Engineer: The target is 5-formyltetrahydrofolate cyclo-ligase from Alphaproteobacteria: MTNQRASLRTELLARRQAFVAGLPNSVRNLAFRVLPSPILALMPPGSRVAVYRSMGSEAPTEALLEFLDERGFKLCLPRLGRTVAEDMEFADWKPGDILVPGQLRIPQPAPQAATVTPDIVLTPMVGFDRRLNRIGHGAGYYDRAFAKLPDALRIGMAWSCQQVDLLPVEPWDVPLHMVVTEQAIISGEAA

The starting minibinder is: MTEKEKIRKLVKEAHPYYIKNANKLKEKLEEEIRKGDKKEVEKALKELVARIFLYLVNIVLPYA

Backbone model:
Amino acid sequence: MTNQRASLRTELLARRQAFVAGLPNSVRNLAFRVLPSPILALMPPGSRVAVYRSMGSEAPTEALLEFLDERGFKLCLPRLGRTVAEDMEFADWKPGDILVPGQLRIPQPAPQAATVTPDIVLTPMVGFDRRLNRIGHGAGYYDRAFAKLPDALRIGMAWSCQQVDLLPVEPWDVPLHMVVTEQAIISGEAA
Amino acid sequence: MTEKEKIRKLVKEAHPYYIKNANKLKEKLEEEIRKGDKKEVEKALKELVARIFLYLVNIVLPYA
């Protein structure tokens, strides 16, 4: 199980990197600048929206953060603890606020920023399947966060190449409600 | 060139990417019609329409 997931994770990361490197510049610049209207219809005005700061070949969020702020959403970003065992929290943040190096040298909200509870979580991933299971980097941060956020809307942000037919699933995995790609909104198939 | 004109150029340059994917879905739809599988025809049609709608809503219309 662990070796199967680790091998799949490595393959999917390489696939994402190659896909993004091969994208037309125009698509790379235009994708994910907004959320589509069917998604926005599910997000009440003034909702607390958790967004990630994209790295590498992840579905980009830089323009999206500005778009959401301009529309009046309350944003929050992940803030990681010192170890993998410590749970990720979501800290209040808006464009222009200071980011500090975390214990893993990943920029994150300052320790003084309030911990908040998101209503909607925009979720990064390495891959996802037809039933909206996802595979991440292996630390389990989002699965543990979702366990504590049963009422939050779980929206995956991914490139179309990141979809697979079926993923191996663990009992603690929490599926997404939907995935947005540069090509489609995917609501999943019933089991 | 104005910012609006730059964005419109990018949208025009992105068209082939989205048209290519739409054409793949159109070909799939035509194949299912030839096979006569009513459920697969409906599924393929829904996918094509949804793909075109997302392209319009996310790429074309915000910058029209």

Analyst: Every structure and outcome here reflects how a prediction model sees the interface, and none is a laboratory measurement.

Engineer: The first trial pairs p.Asn21Gln with p.Val57Pro. The binder's Asn21 touches target Gln183, and its Val57 touches target Pro36. What happens?

Analyst: The variant is less likely to bind, by the model, and has no reliable placement. Proline may disrupt the binder's second helix, but the two edits' effects can't be separated.

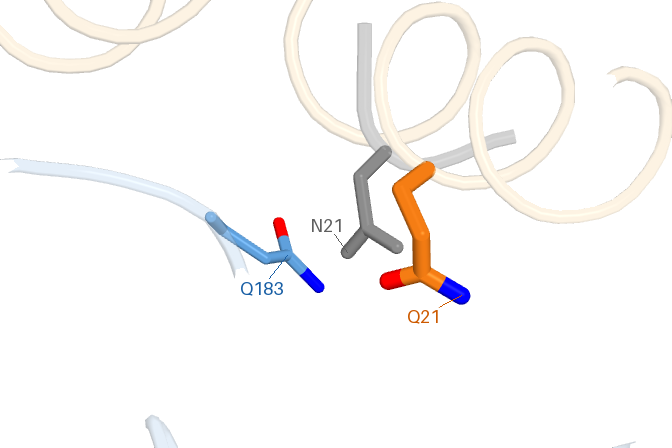
The p.Asn21Gln edit beside target Gln183, with the old side chain gray, the new one orange and the target blue. Only one of the repeated predictions is pictured each time, with dashes for its possible hydrogen bonds; some don't hold up in repeat predictions, and the text doesn't count them.

Engineer: And p.Tyr63Asp? This loop tyrosine rests against target Leu30 and hydrogen-bonds to target Arg33.

Analyst: Predicted binding becomes less likely, and the pose is uncertain. Aspartate could pair with arginine, but its charge apparently doesn't replace the ring's reach and surface.

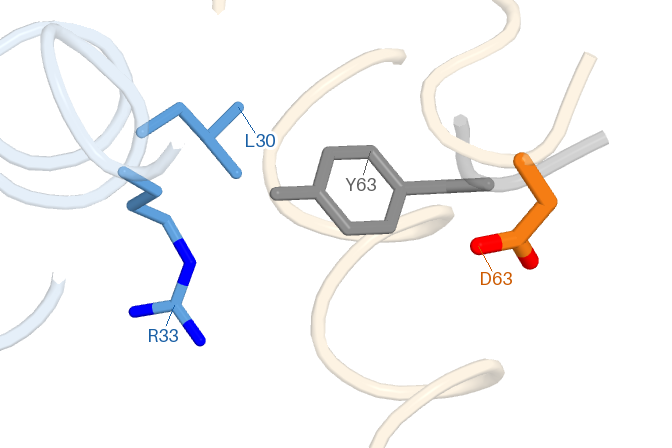
The p.Tyr63Asp variant overlaid on the earlier pose, near target Leu30 and Arg33.

Engineer: What about p.Tyr63Glu with p.Tyr18Arg? Binder Tyr18, in the first helix, touches target Gln183 and hydrogen-bonds to target Glu182's backbone.

Analyst: The model rates this far less likely to bind and can't settle on a pose. Trading two aromatic rings for flexible, charged chains probably costs packing, though each edit's share is unknown.

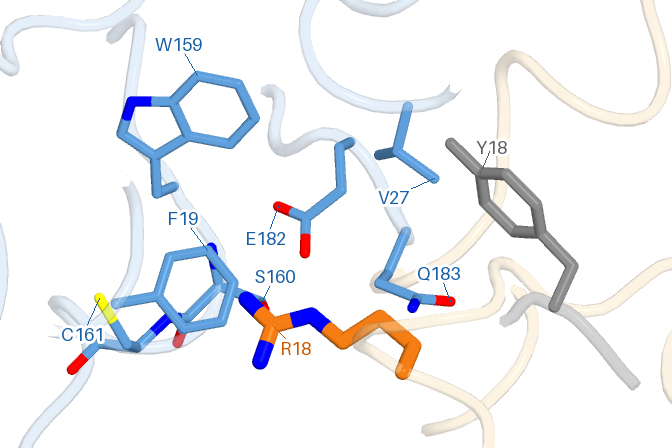
The p.Tyr18Arg edit overlaid on the earlier pose, near target Val27, Glu182 and Gln183.

Engineer: Next, p.Tyr18Ser comes with p.Leu54Tyr. That second-helix leucine contacts the target's Pro36, Gln183, Ala184 and Ile185.

Analyst: Binding is far less likely in the prediction, with no dependable contacts to read. Serine may leave a gap, tyrosine's hydroxyl may fit poorly, or both.

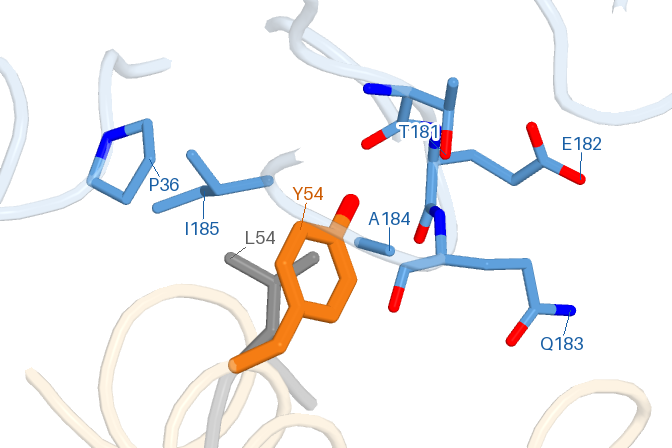
The p.Leu54Tyr edit overlaid on the earlier pose, near target Pro36 and Thr181 through Ile185.

Engineer: How does p.Ala14Val fare? This first-helix alanine hydrogen-bonds through its backbone to target Ser26.

Analyst: It is much less likely to bind, by the model, which finds no convincing placement. With the backbone so close to the target, a branched side chain may not fit.

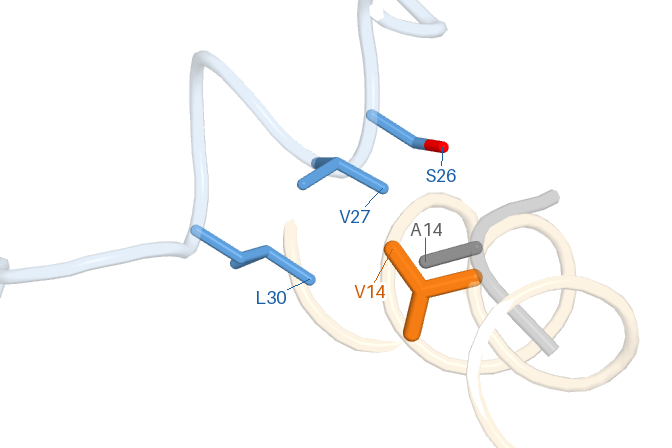
The p.Ala14Val edit with target Ser26, Val27 and Leu30.

Engineer: What of p.Tyr17Phe? Binder Tyr17 lies against the target's Leu23, Pro24, Val27 and Gln183, and hydrogen-bonds to its Glu182.

Analyst: The model considers binding less likely, so the start remains the current lead. No clear pose emerges. Removing the hydroxyl presumably gives up a contact and adds nothing in return.

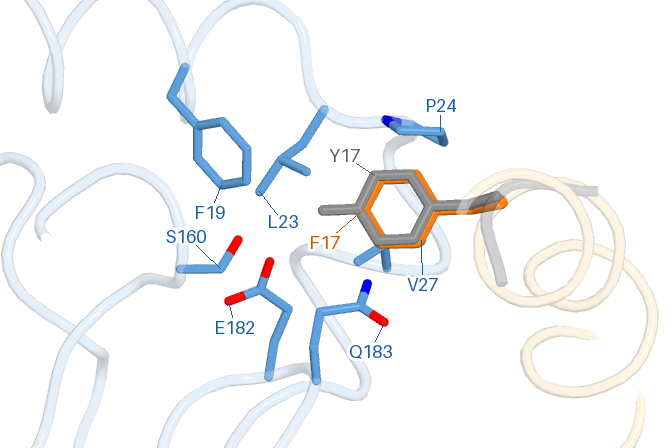
The p.Tyr17Phe edit among target Leu23, Pro24, Val27, Glu182 and Gln183.

Engineer: At that same tyrosine, what about p.Tyr17Trp, together with p.Ala22Ile? Binder Ala22 has no consistent target contact.

Analyst: This pair is more likely to bind, by the model, and becomes the current lead. Tryptophan keeps the tyrosine's neighbors and leans against target Glu182 without the hydrogen bond. Its broader ring plausibly compensates, although Ile22, which makes no lasting contact, could contribute indirectly.

Elsewhere, binder Tyr18 meets target Val27, and binder Asn58 bonds to target Ala31's backbone. The binder's Glu13 and Tyr18 lose hydrogen bonds to target Ser26 and Glu182 respectively, and its Tyr63 leaves target Leu30.

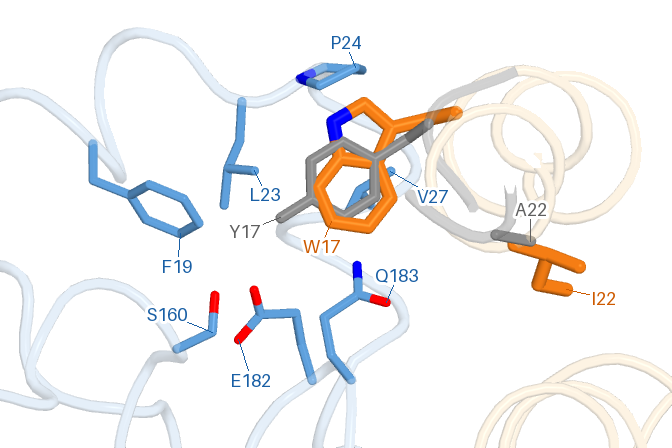
The p.Tyr17Trp and p.Ala22Ile edits with target Leu23, Pro24, Val27, Glu182 and Gln183.

Engineer: And p.Leu61Phe, at a second-helix position without regular target contact?

Analyst: The predicted chance of binding is about the same, so the edit isn't kept. Phenylalanine doesn't engage the target either, which may be why. Binder Asn58 loses its bond to target Ala31.

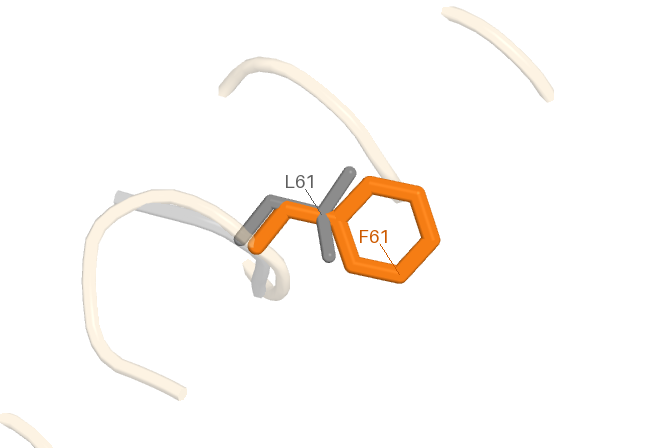
The p.Leu61Phe edit, with no target residue near enough to draw.

Engineer: What does p.Ala14Met do? Besides its backbone bond, the alanine now nestles against target Ser26 and Val27.

Analyst: It makes binding far less likely, by the model, and leaves the pose unresolved. As with valine, the likely problem is lack of room.

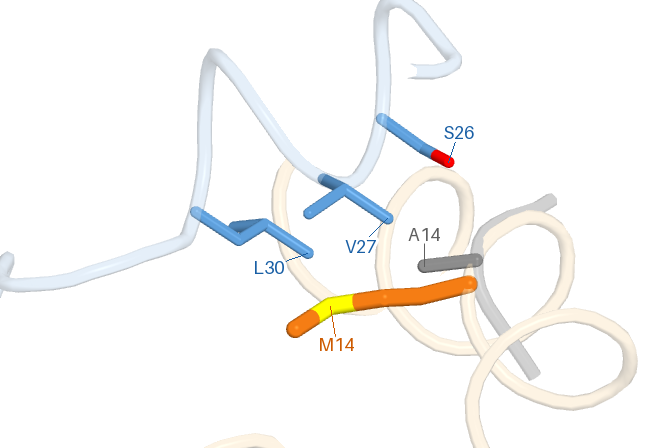
The p.Ala14Met edit with target Ser26, Val27 and Leu30.

Engineer: How about p.Leu54Asn? The leucine still spans target Pro36 and Gln183 through Ile185.

Analyst: That is predicted less likely to bind. Asparagine hydrogen-bonds to the backbone of target Glu182 and Gln183 but gives up target Pro36 and Ile185, and binder Asn58's bond to target Ala31 goes too. The new polar bonds seem not to repay the lost nonpolar contact.

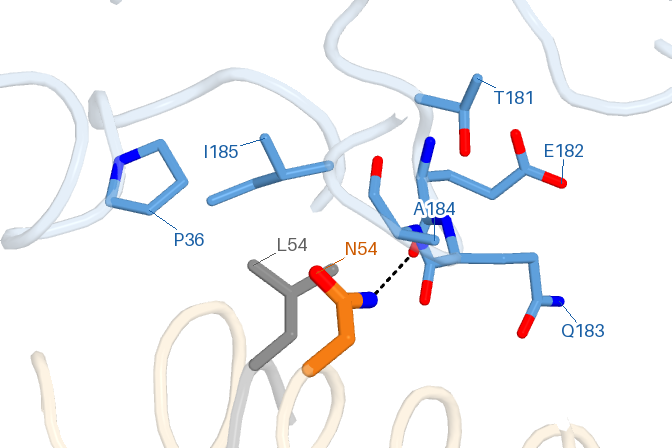
The p.Leu54Asn edit beside target Pro36 and Thr181 through Ile185.

Engineer: And p.Asn21Ala, where the asparagine touches target Gln183?

Analyst: Binding is less likely than for the current lead, by the model. Alanine only grazes that glutamine, suggesting it is too short. Binder Leu54 also loses target Ile185, and binder Asn58 its bond to target Ala31.

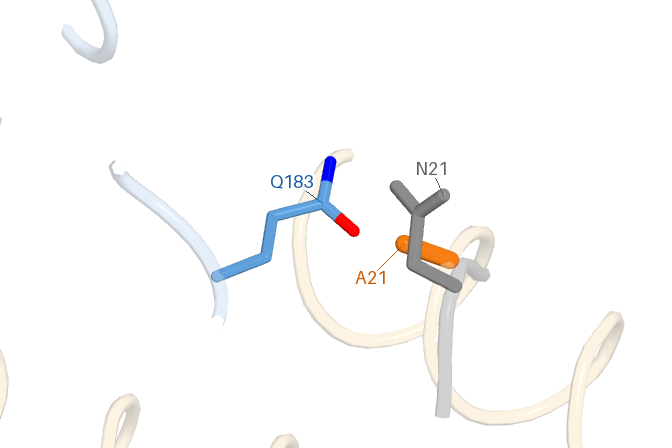
The p.Asn21Ala edit beside target Gln183.

Engineer: Next is p.Tyr18Leu. In the current lead, that tyrosine sits against target Val27.

Analyst: The prediction makes this far less likely to bind, with no trustworthy pose. Nonpolar character alone seems insufficient. A need for tyrosine's ring or hydroxyl would also fit the arginine and serine variants.

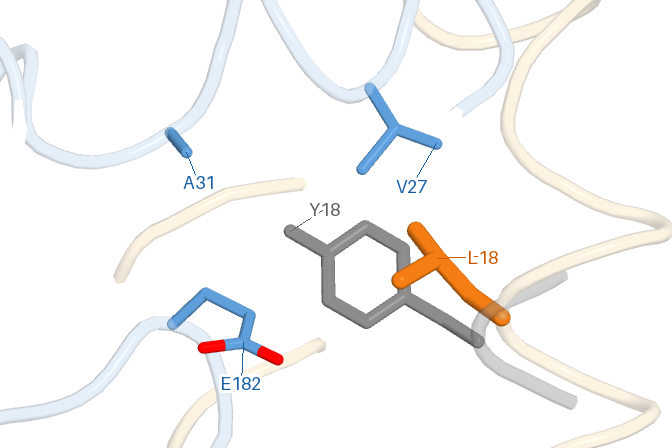
The p.Tyr18Leu edit with target Val27, Ala31 and Glu182.

Engineer: What about p.Leu54Phe, replacing the leucine between target Pro36 and Gln183 through Ile185?

Analyst: The model finds it more likely to bind, making it the current lead. Phenylalanine keeps those contacts and adds target Glu182, so a larger, wholly nonpolar side chain probably fills the site better. Binder Tyr18 regains target Gln183 and its bond to target Glu182's backbone, while binder Arg51 reaches target Ala184. Binder Phe53 loses target Pro38, and binder Asn58 its bond to target Ala31.

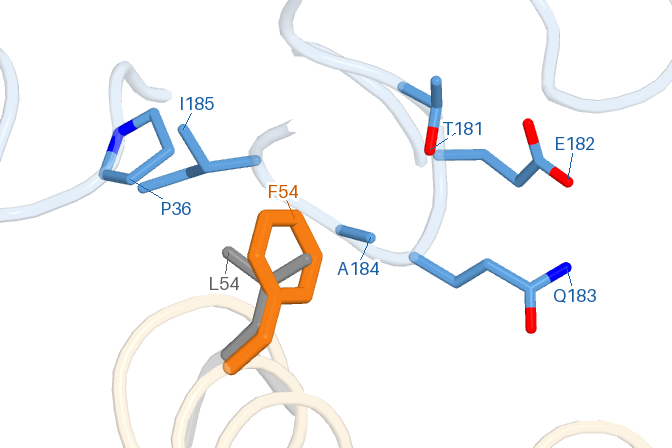
The p.Leu54Phe edit beside target Pro36 and Thr181 through Ile185.

Engineer: And p.Val57Asp? The valine now only brushes target Ser37.

Analyst: Binding becomes more likely, by the model, and this is now the current lead. Aspartate hydrogen-bonds to both the backbone and side chain of target Ser37. That serine begins a helix, where exposed backbone amides often welcome a carboxylate, which may explain the gain. Binder Phe53 recovers target Pro38, and binder Asn58 trades contact with target Pro36 for a bond to target Val34's backbone.

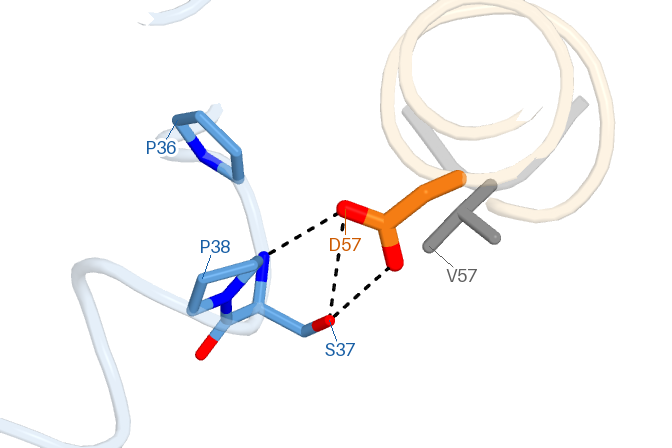
The p.Val57Asp edit with target Pro36, Ser37 and Pro38.

Engineer: What happens with p.Asn58Thr plus p.Leu61Phe? The asparagine has that bond to target Val34, and the leucine still has no stable contact.

Analyst: They leave the design about as likely to bind, by the model, and neither is kept. Threonine touches target Val34 and Pro36 without the hydrogen bond, while binder Phe61 stays unengaged. Binder Phe54 gains target Val180, and binder Tyr18 loses target Gln183. These exchanges may roughly cancel.

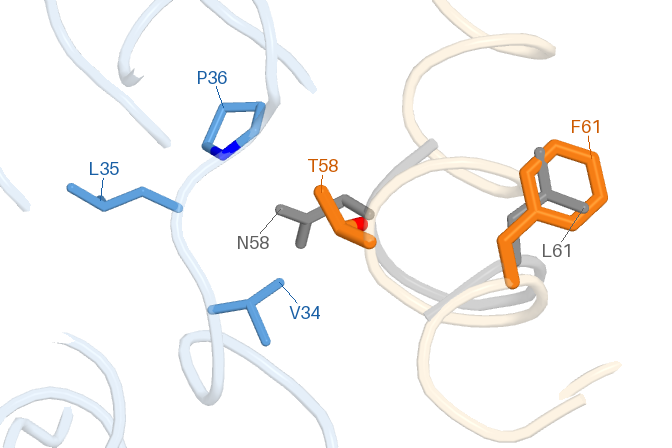
The p.Asn58Thr and p.Leu61Phe edits with target Val34, Leu35 and Pro36.

Engineer: Which design comes out best overall?

Analyst: The one carrying p.Tyr17Trp, p.Ala22Ile, p.Leu54Phe and p.Val57Asp. By the model, it is far more likely to bind than the start, and its interface is confidently predicted. Its sequence is: MTEKEKIRKLVKEAHPWYIKNINKLKEKLEEEIRKGDKKEVEKALKELVARIFFYLDNIVLPYA

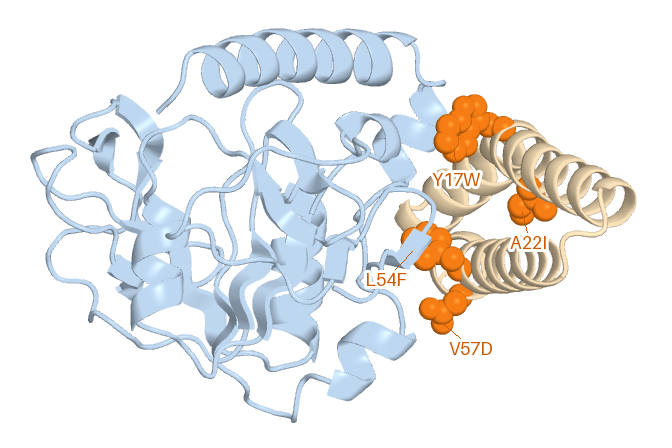
The whole final complex, with the target pale blue, the binder pale orange and side chains that differ from the start as orange spheres.

Engineer: So what does this target want from a binder?

Analyst: On the binder's first helix, the predictions favor a small alanine at 14 against target Ser26 and Val27, tryptophan at 17 over target Leu23, Pro24 and Val27, tyrosine at 18 reaching target Glu182's backbone, and asparagine at 21 beside target Gln183. On the second, they favor phenylalanine at 54 between target Pro36 and Ile185, and aspartate at 57 bonding to target Ser37. The binder's Leu10, Val11 and Ile59 cover target Leu30, and its Arg51 bonds to target Gln183, though no trial tests them.

The predictions argue against bulk at binder position 14, smaller side chains at 17 or 21, replacing the tyrosine at 18, a small polar residue at 54 and an acid at 63. Proline at 57 is also suspect, though it appears only alongside another edit.